Substitutions in a minibinder against a Marinomonas cupin

A valine on a strand of the target sat at the centre of this site, offering a binder both a hydrophobic side chain to lean on and a stretch of backbone to hydrogen bond with. The target was a cupin domain-containing protein from Marinomonas primoryensis, possibly just one domain of it, and the binder was a helical minibinder of 63 residues. All structures and binding effects here were computed, and none was measured.

Target sequence: MMIEIVKINLKDSKKSLHNLDWNDHTNNNRSGAQINTLYENGDKSIALVRFNPGAEAKPHIHNGFESIFVIEGSYQDEFGRHIEGDLIIYPNNSVHSWSSQEGALLYVVWGGIVESID

Starting binder: QPYEPPGNYSPTIRKLHRVAARRLSPDNMAEFERLVAEIVAAGGEDPDREVIRLASESVVREQ

Folding the sequences together gives this model.
């Protein structure tokens, strides 16, 4: 029996990661973001996320943890500025907004659904 | 008795009261409201940012 695994070299952040198939990841709560979903099971998922310069999101709540590794660039939220090489873990029920002046490339694991505050 | 937030609270801060009210115990909600009033009264650079952080910390600590 063979299983399918996903293997991505995150140090290969230049052209090869940017040349993946990127889908729009915008809605009424966020702009300037694209996504490439690597794994999805119920409300849990793993993806690469790309922010254009000027990307931003209004406040939202995590209905499960969110783990972000910054592959390239930076973003900031109410907890600080997060730069290449940072691993940031937002526990269940955490709330933040964010913005990215220069853009970013992120590796993201969601333990649950992200919900806008409205 | 429900407290109506002061009229000078931003839309973001008002929405965060709703988030907090659904998730915090009455005692922790009262403390949240007191701290929000202090943040707004202090007139800092970005009250919304501080209240977002406060709400996040409060809700996470609750559960």
């Amino acid at each position: 029996m063979m299983i399918e695994i996903v293997k991505i070299n995150l140090k290969d952040s230049k052209k090869s990661l940017h040349n993946l198939d990127w889908n729009d990841h915008t809605n009424n709560n966020r702009s300037g973001a694209q996504i490439n979903t690597l794994y999805e099971n119920g409300d849990k998922s793993i993806a690469l996320v790309r922010f254009n310069p000027g990307a931003e999101a209004k406040p939202h709540i995590h209905n499960g943890f969110e783990s972000i590794f910054v592959i390239e660039g930076s973003y900031q939220d109410e907890f600080g500025r997060h730069i290449e090489g940072d691993l940031i873990i937002y526990p269940n029920n955490s709330v933040h907004s964010w913005s990215s002046q220069e853009g970013a490339l992120l590796y993201v694991v969601w333990g649950g659904i992200v919900e806008s505050i409205d | 008795q429900p407290y109506e937030p002061p009229g000078n609270y931003s839309p973001t801060i008002r929405k965060l009261h709703r988030v907090a009210a659904r998730r915090l115990s009455p005692d922790n909600m009262a403390e949240f409201e007191r701290l929000v009033a202090e943040i707004v009264a202090a007139g800092g650079e970005d009250p919304d940012r501080e209240v977002i952080r406060l709400a996040s910390e409060s809700v996470v600590r609750e559960q």

That valine was the target's V95. From the binder's third helix, S56 bonded to its backbone and I52 lay against its side chain. R49 and R53 reached the target's acidic D77 and E78, while V59 and V60 covered the stretch from P91 to S94. On the binder's first helix, K15, V19 and R23 met the target's D118, I117 and I61, respectively. Each trial was compared with the baseline, meaning the best design up to that point.

Trial 1 combined L16A, R49L, S56D and Q63N, and came out far behind in the prediction. No reliable bound structure emerged. S56D was a plausible culprit, since it put a charge where a small hydroxyl had bonded to the backbone of the target's V95. R49L also removed the side chain that had reached D77, however, and the effects could not be separated.

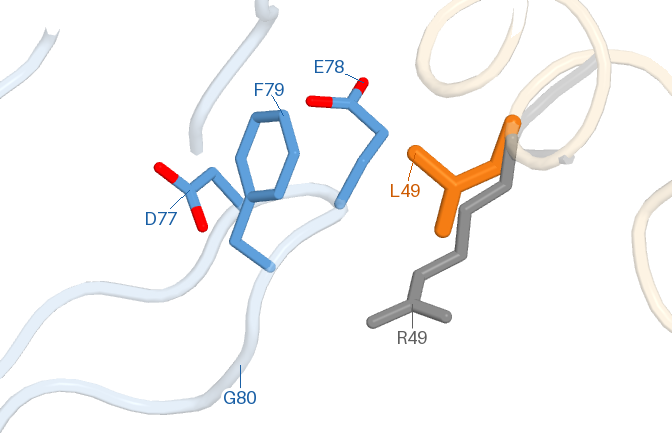
R49L near the target's D77, E78 and F79, with the variant laid onto the earlier pose, the old side chain gray, the new one orange and target residues blue. The close-ups each come from a single predicted structure, whose polar contacts are dashed; the text counts only contacts that most of the models share.

In trial 2, D27G with A55V finished level in the prediction. Position 27, on the second helix, was off the interface. The new V55 reached the target's V95, which alanine had not, but the binder's R53 lost touch with F79. The starting design stayed the baseline.

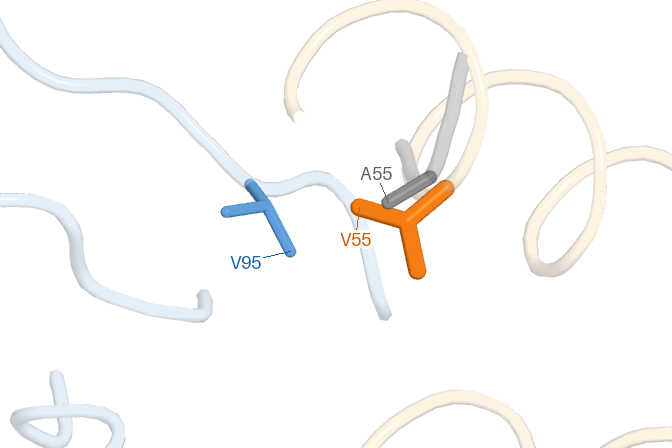
A55V beside the target's V95.

R18L and R49E, in trial 3, came out behind in the prediction, with no dependable binding geometry. R18 had made no lasting contact with the target. R49E placed a negative charge by the target's D77 and E78, so repulsion was a reasonable suspect.

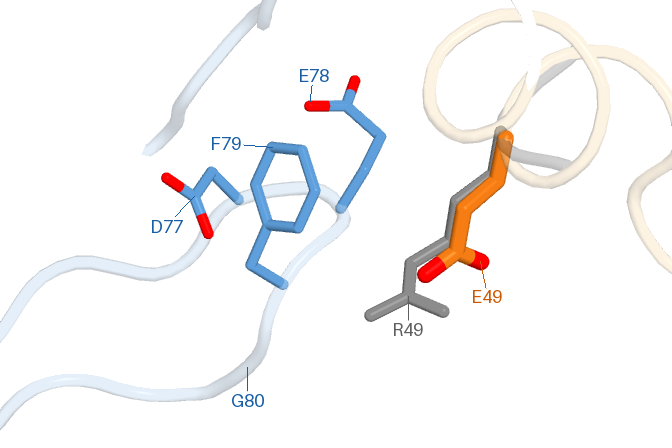
R49E with the target's D77, E78 and F79.

Trial 4 brought together V19L, R49A, A55V and V59L, and the prediction put it far ahead. The longer L19 spanned the target's I61 and I117, where valine had reached only I117. V55 settled against V95, L59 kept the contact with N93, and the binder's R23 gained a hydrogen bond to N63. A49 gave up the bond to D77 and only grazed E78, so arginine was dispensable there. Fuller hydrophobic coverage probably helped, though no single substitution could take the credit. All four were carried into the new baseline.

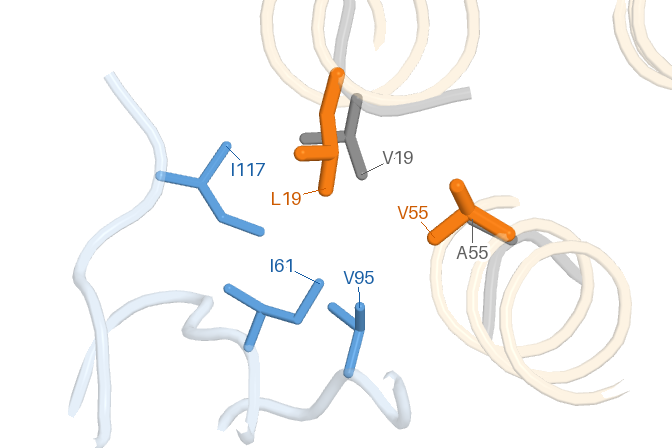
V19L and A55V with the target's I61, V95 and I117.

Trial 5, D48E with V60A, fell behind in the prediction. Neither residue at position 48 engaged the target. V60 had rested on the target's P91 and S94, and alanine reached neither. The binder's S56 also stopped nestling against V95. Small gains at L16 and A49 apparently did not make up for this looser end of the third helix.

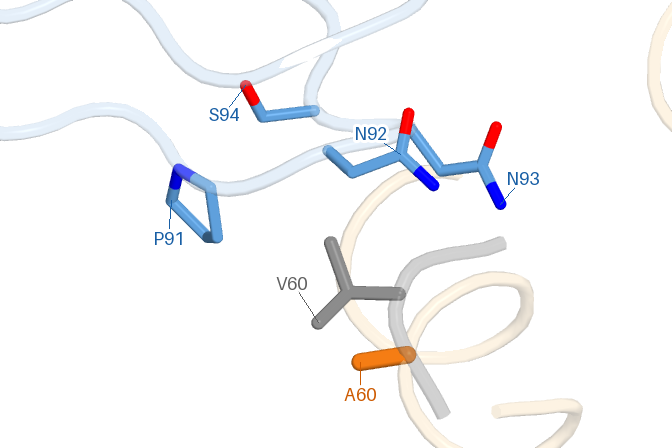
V60A with the target's P91, N92, N93 and S94.

For trial 6 the substitutions were A49K and L59M, which came out behind in the prediction. K49 lay against the target's E78 and M59 still met N93, while the binder's R23 slipped off I61. These contacts did not clearly explain the drop, although a positive charge near E78 was evidently no guarantee of improvement.

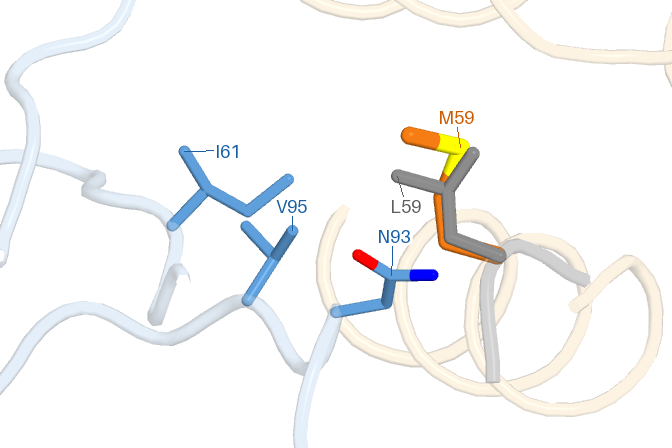
L59M with the target's I61, N93 and V95.

With L19F, A49R, S58V and V60A, trial 7 landed far behind in the prediction. F19 still spanned the target's I61 and I117, R49 touched E78, and position 58 stayed out of contact. A60 again let go of P91 and S94, with S56 easing off V95 as before. This time the binder's R23 also lost I61 and N63, suggesting that both contacting helices had been disturbed.

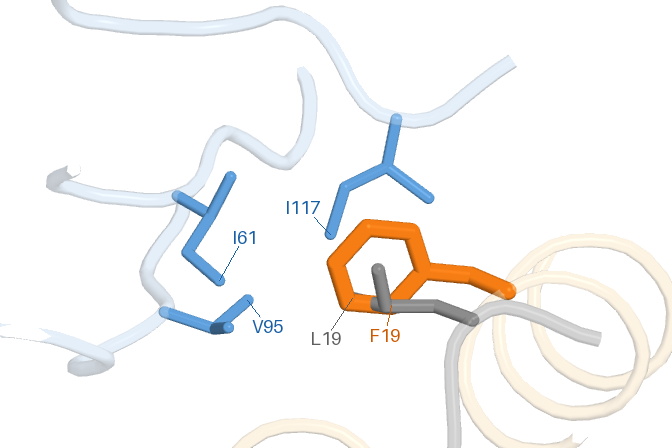
L19F with the target's I61, V95 and I117.

Trial 8 tested L16A, R23E, I52Q and R53H. It came out far behind in the prediction and could not be placed convincingly on the target. R23E reversed the charge of a residue that had formed a salt bridge with the target's E115. I52Q made a hydrophobic contact with V95 polar, and R53H shortened the side chain that had bonded to the E78 backbone. Any of these could have contributed.

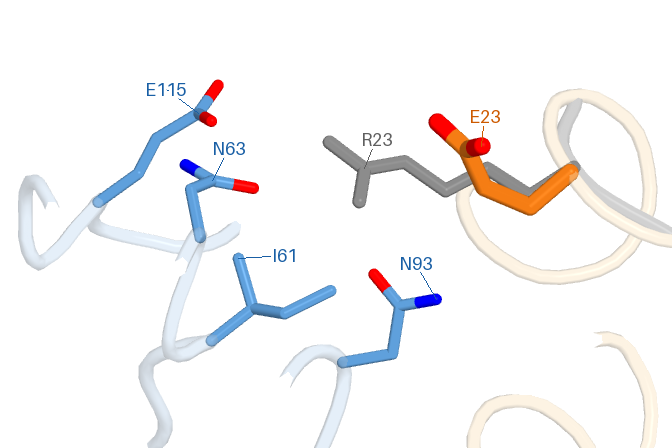
R23E near the target's I61, N63, N93 and E115, with the variant laid onto the earlier pose.

L19I, I52D, V60K and Q63I made up trial 9, which also ended far behind in the prediction, with its placement uncertain. I52D put a carboxylate between the target's acidic E78 and hydrophobic V95, likely a poor match for both. V60K added another charge where a compact nonpolar group had sat on P91.

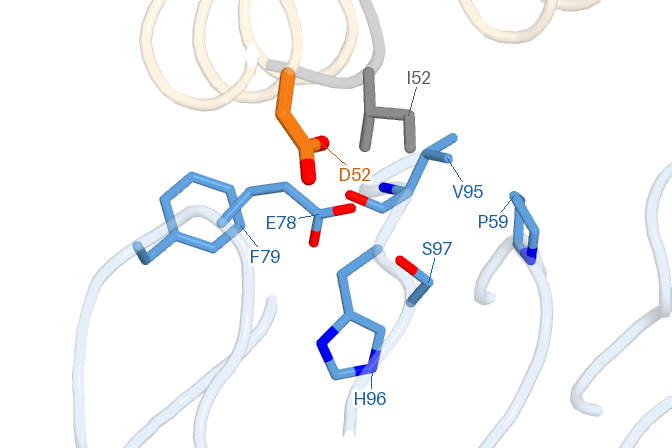
I52D with the target's P59, E78, V95 and H96.

Trial 10 paired L19F with V55T and drew level in the prediction. Phenylalanine kept both target isoleucines, I61 and I117. Threonine, shaped like valine but more polar, only brushed V95. The binder's L16 picked up I117 while R23 left I61. The baseline was unchanged, but the result suggested that L19F alone had not caused the drop in trial 7.

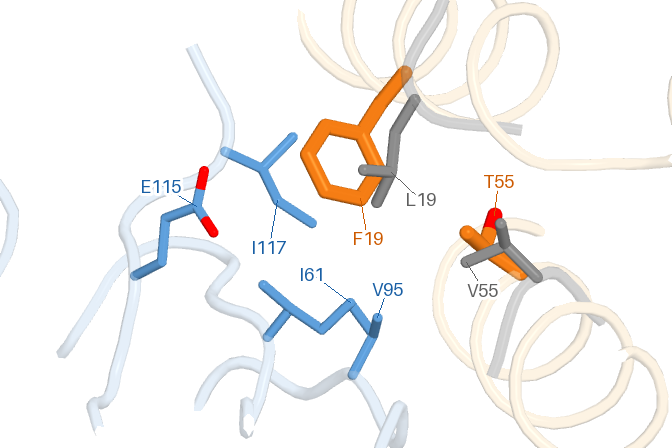
L19F and V55T with the target's I61, V95, E115 and I117.

In trial 11, L19A and V60A came out far behind in the prediction. A19 retained the target's I117 but could not reach I61, and the binder's R23 lost its bond to N63. A60 showed the same losses as before. Since V60A had accompanied a smaller drop in trial 5, shrinking position 19 probably added a cost of its own.

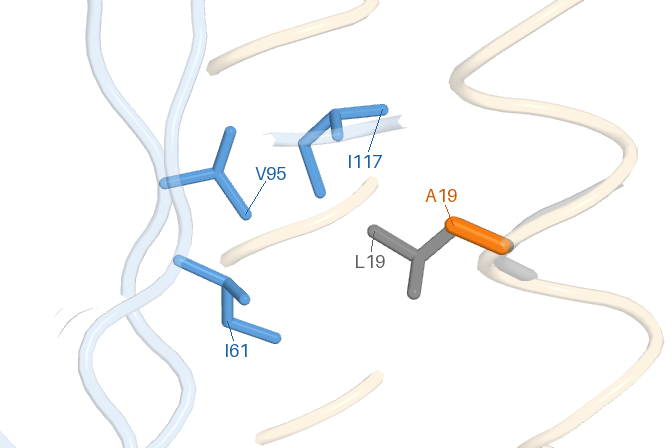
L19A with the target's I61, V95 and I117.

Trial 12 introduced K15Y and V60Y, and the prediction left it far behind. Y15 added the target's D118 to its contact with I117, but the binder's L19 lost I117 and R23 lost I61 and N63. Y60 held P91 without S94. The bulky rings may have displaced better-fitting neighbours.

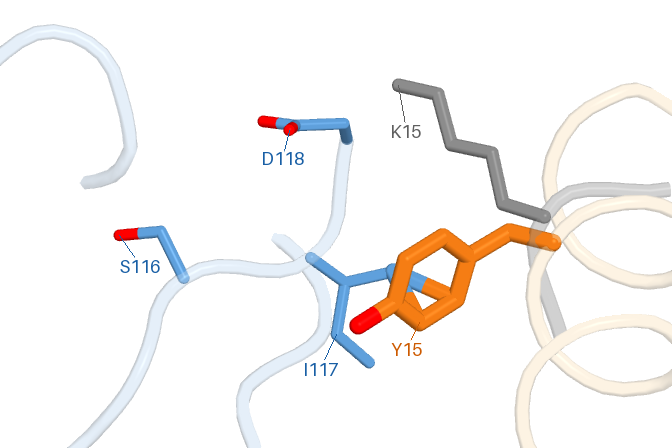
K15Y with the target's S116, I117 and D118.

L16Y and L59F, in trial 13, came out far behind in the prediction and yielded no trustworthy complex. L16 had only skimmed the target's V95 and I117, and L59 had lain against N93. One or both aromatic rings may have been too large for the interface or for the binder's own fold.

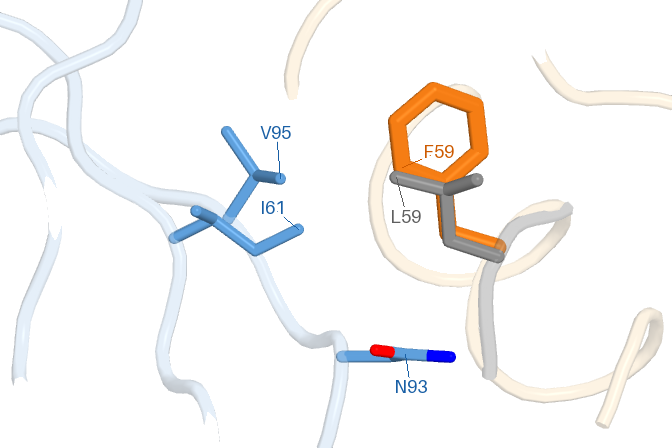
L59F with the target's I61, N93 and V95.

Trial 14, V55D with S56A, was far behind in the prediction. D55 made only glancing contact with the target's N93 and V95. A56, lacking a hydroxyl, lost the bond to the V95 backbone and touched F79 instead of S94 and V95. The binder's R23 traded I61, N63 and E115 for the N93 backbone. Altering both residues over V95 seemed to have shifted the whole interface.

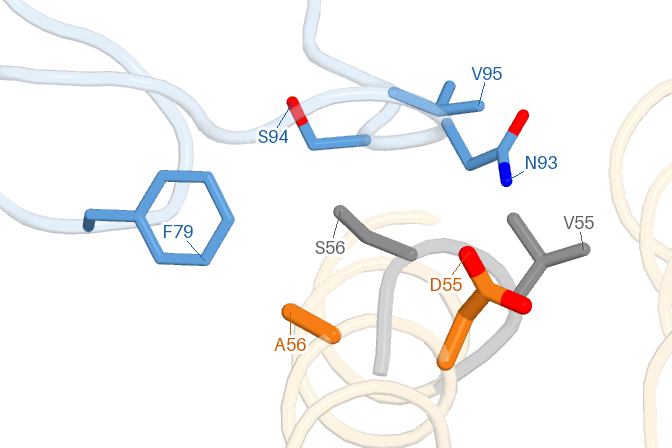
S56A and V55D with the target's F79, N93, S94 and V95.

Trial 15 made the substitutions R18E, L19M, R23L and S56T, and came out behind in the prediction. Position 18 remained off the target, and M19 kept I61 and I117. L23 could form neither the hydrogen bond to N63 nor the salt bridge with E115, and scarcely reached I61. T56 preserved the bond to the V95 backbone but leaned toward F79, while the binder's V60 lost S94. Either R23L or S56T could plausibly account for the decline.

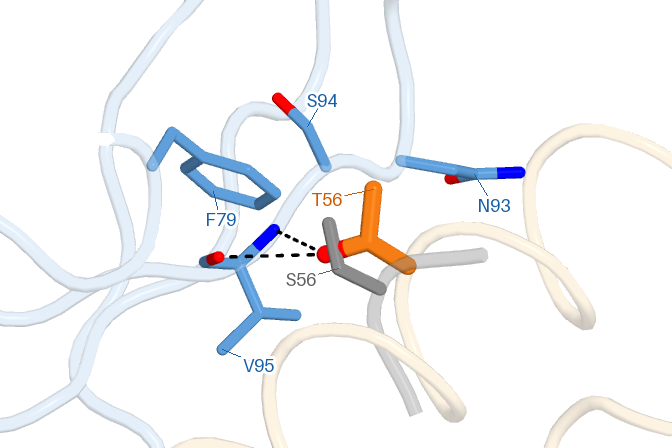
S56T with the target's F79, S94 and V95.

R18Y with L19M, in trial 16, came out even in the prediction, leaving the baseline in place. Y18 found no target partner, and methionine bridged I61 and I117 as leucine had. The binder's L16 gained I117 and R23 lost its bond to N63, with no net effect. This made L19M an unlikely cause of the preceding drop.

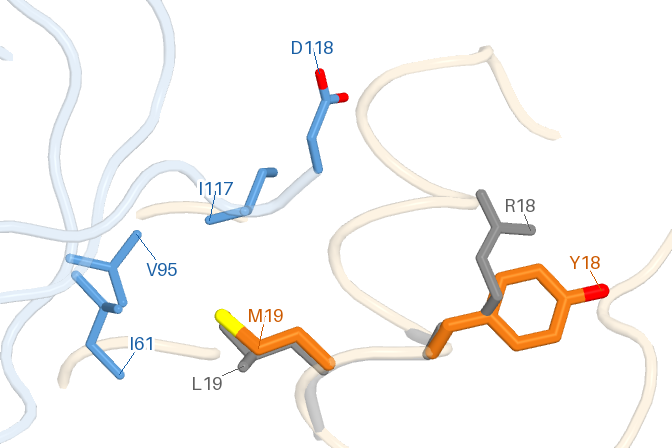
L19M and R18Y with the target's I61, V95, I117 and D118.

Trial 17 changed the second helix with L35R and V36A, and came out ahead in the prediction. Neither position touched the target before or after, and the only new contact was between the binder's Q63 and the target's N93. That hardly explained the gain, which may have come indirectly through the binder's fold or charge. Both substitutions joined the baseline.

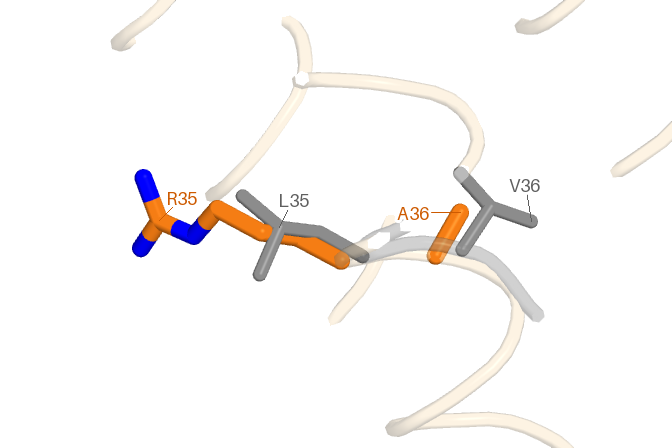
L35R and V36A, with no target residue close enough to be drawn.

In trial 18, K15H, R23T, I52T and R53K came out far behind in the prediction. T23 lost all of arginine's partners on the target: I61, N63, N93 and E115. T52 kept E78 and V95 but exchanged P59 for H96, and K53 kept F79 but lost the bond to the E78 backbone. H15 reached D118 and the binder's Q63 bonded to N92, apparently too little to replace what the arginines had supplied.

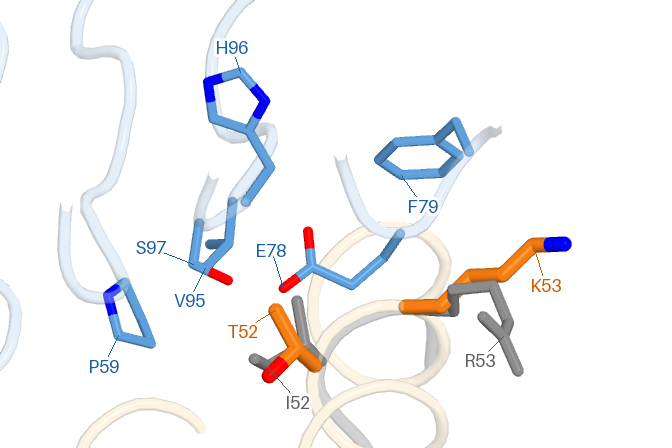
I52T and R53K with the target's P59, E78, F79, V95 and H96.

The best design overall was that of trial 17, carrying V19L, L35R, V36A, R49A, A55V and V59L. It came out far ahead of the start in the prediction, and its interface was modelled with confidence.

Final binder: QPYEPPGNYSPTIRKLHRLAARRLSPDNMAEFERRAAEIVAAGGEDPDAEVIRLVSESLVREQ

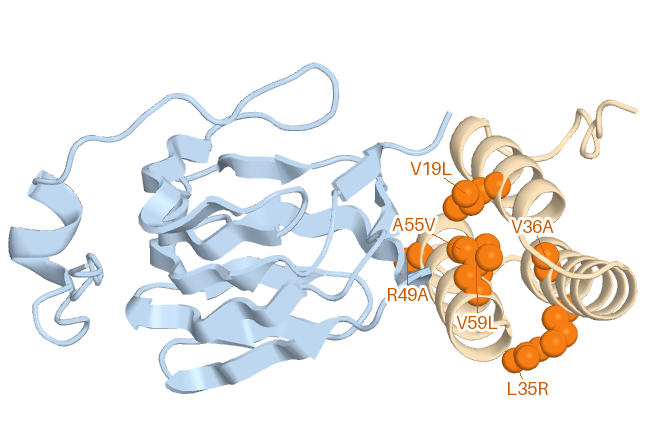
The final complex, with the target pale blue, the binder pale orange and side chains that differ from the start as orange spheres.

What the predictions favored, mostly on the evidence of combined substitutions, was a close hydrophobic fit held by a few polar anchors. Around the target's V95, that meant isoleucine at binder position 52, valine or the similarly shaped threonine at 55, and a small hydroxyl at 56 to bond with the backbone. Position 19 needed a hydrophobic side chain long enough to span I61 and I117, with leucine, methionine and phenylalanine all serving. Leucine at 59 and valine at 60 suited the stretch from P91 to S94. Arginine was favored at 23, facing N63 and E115, and at 53, reaching the E78 backbone, while alanine sufficed at 49. The predictions argued against acidic residues at 23, 49, 52, 55 or 56, alanine at 19 or 60, and aromatic rings at 15, 16, 59 or 60.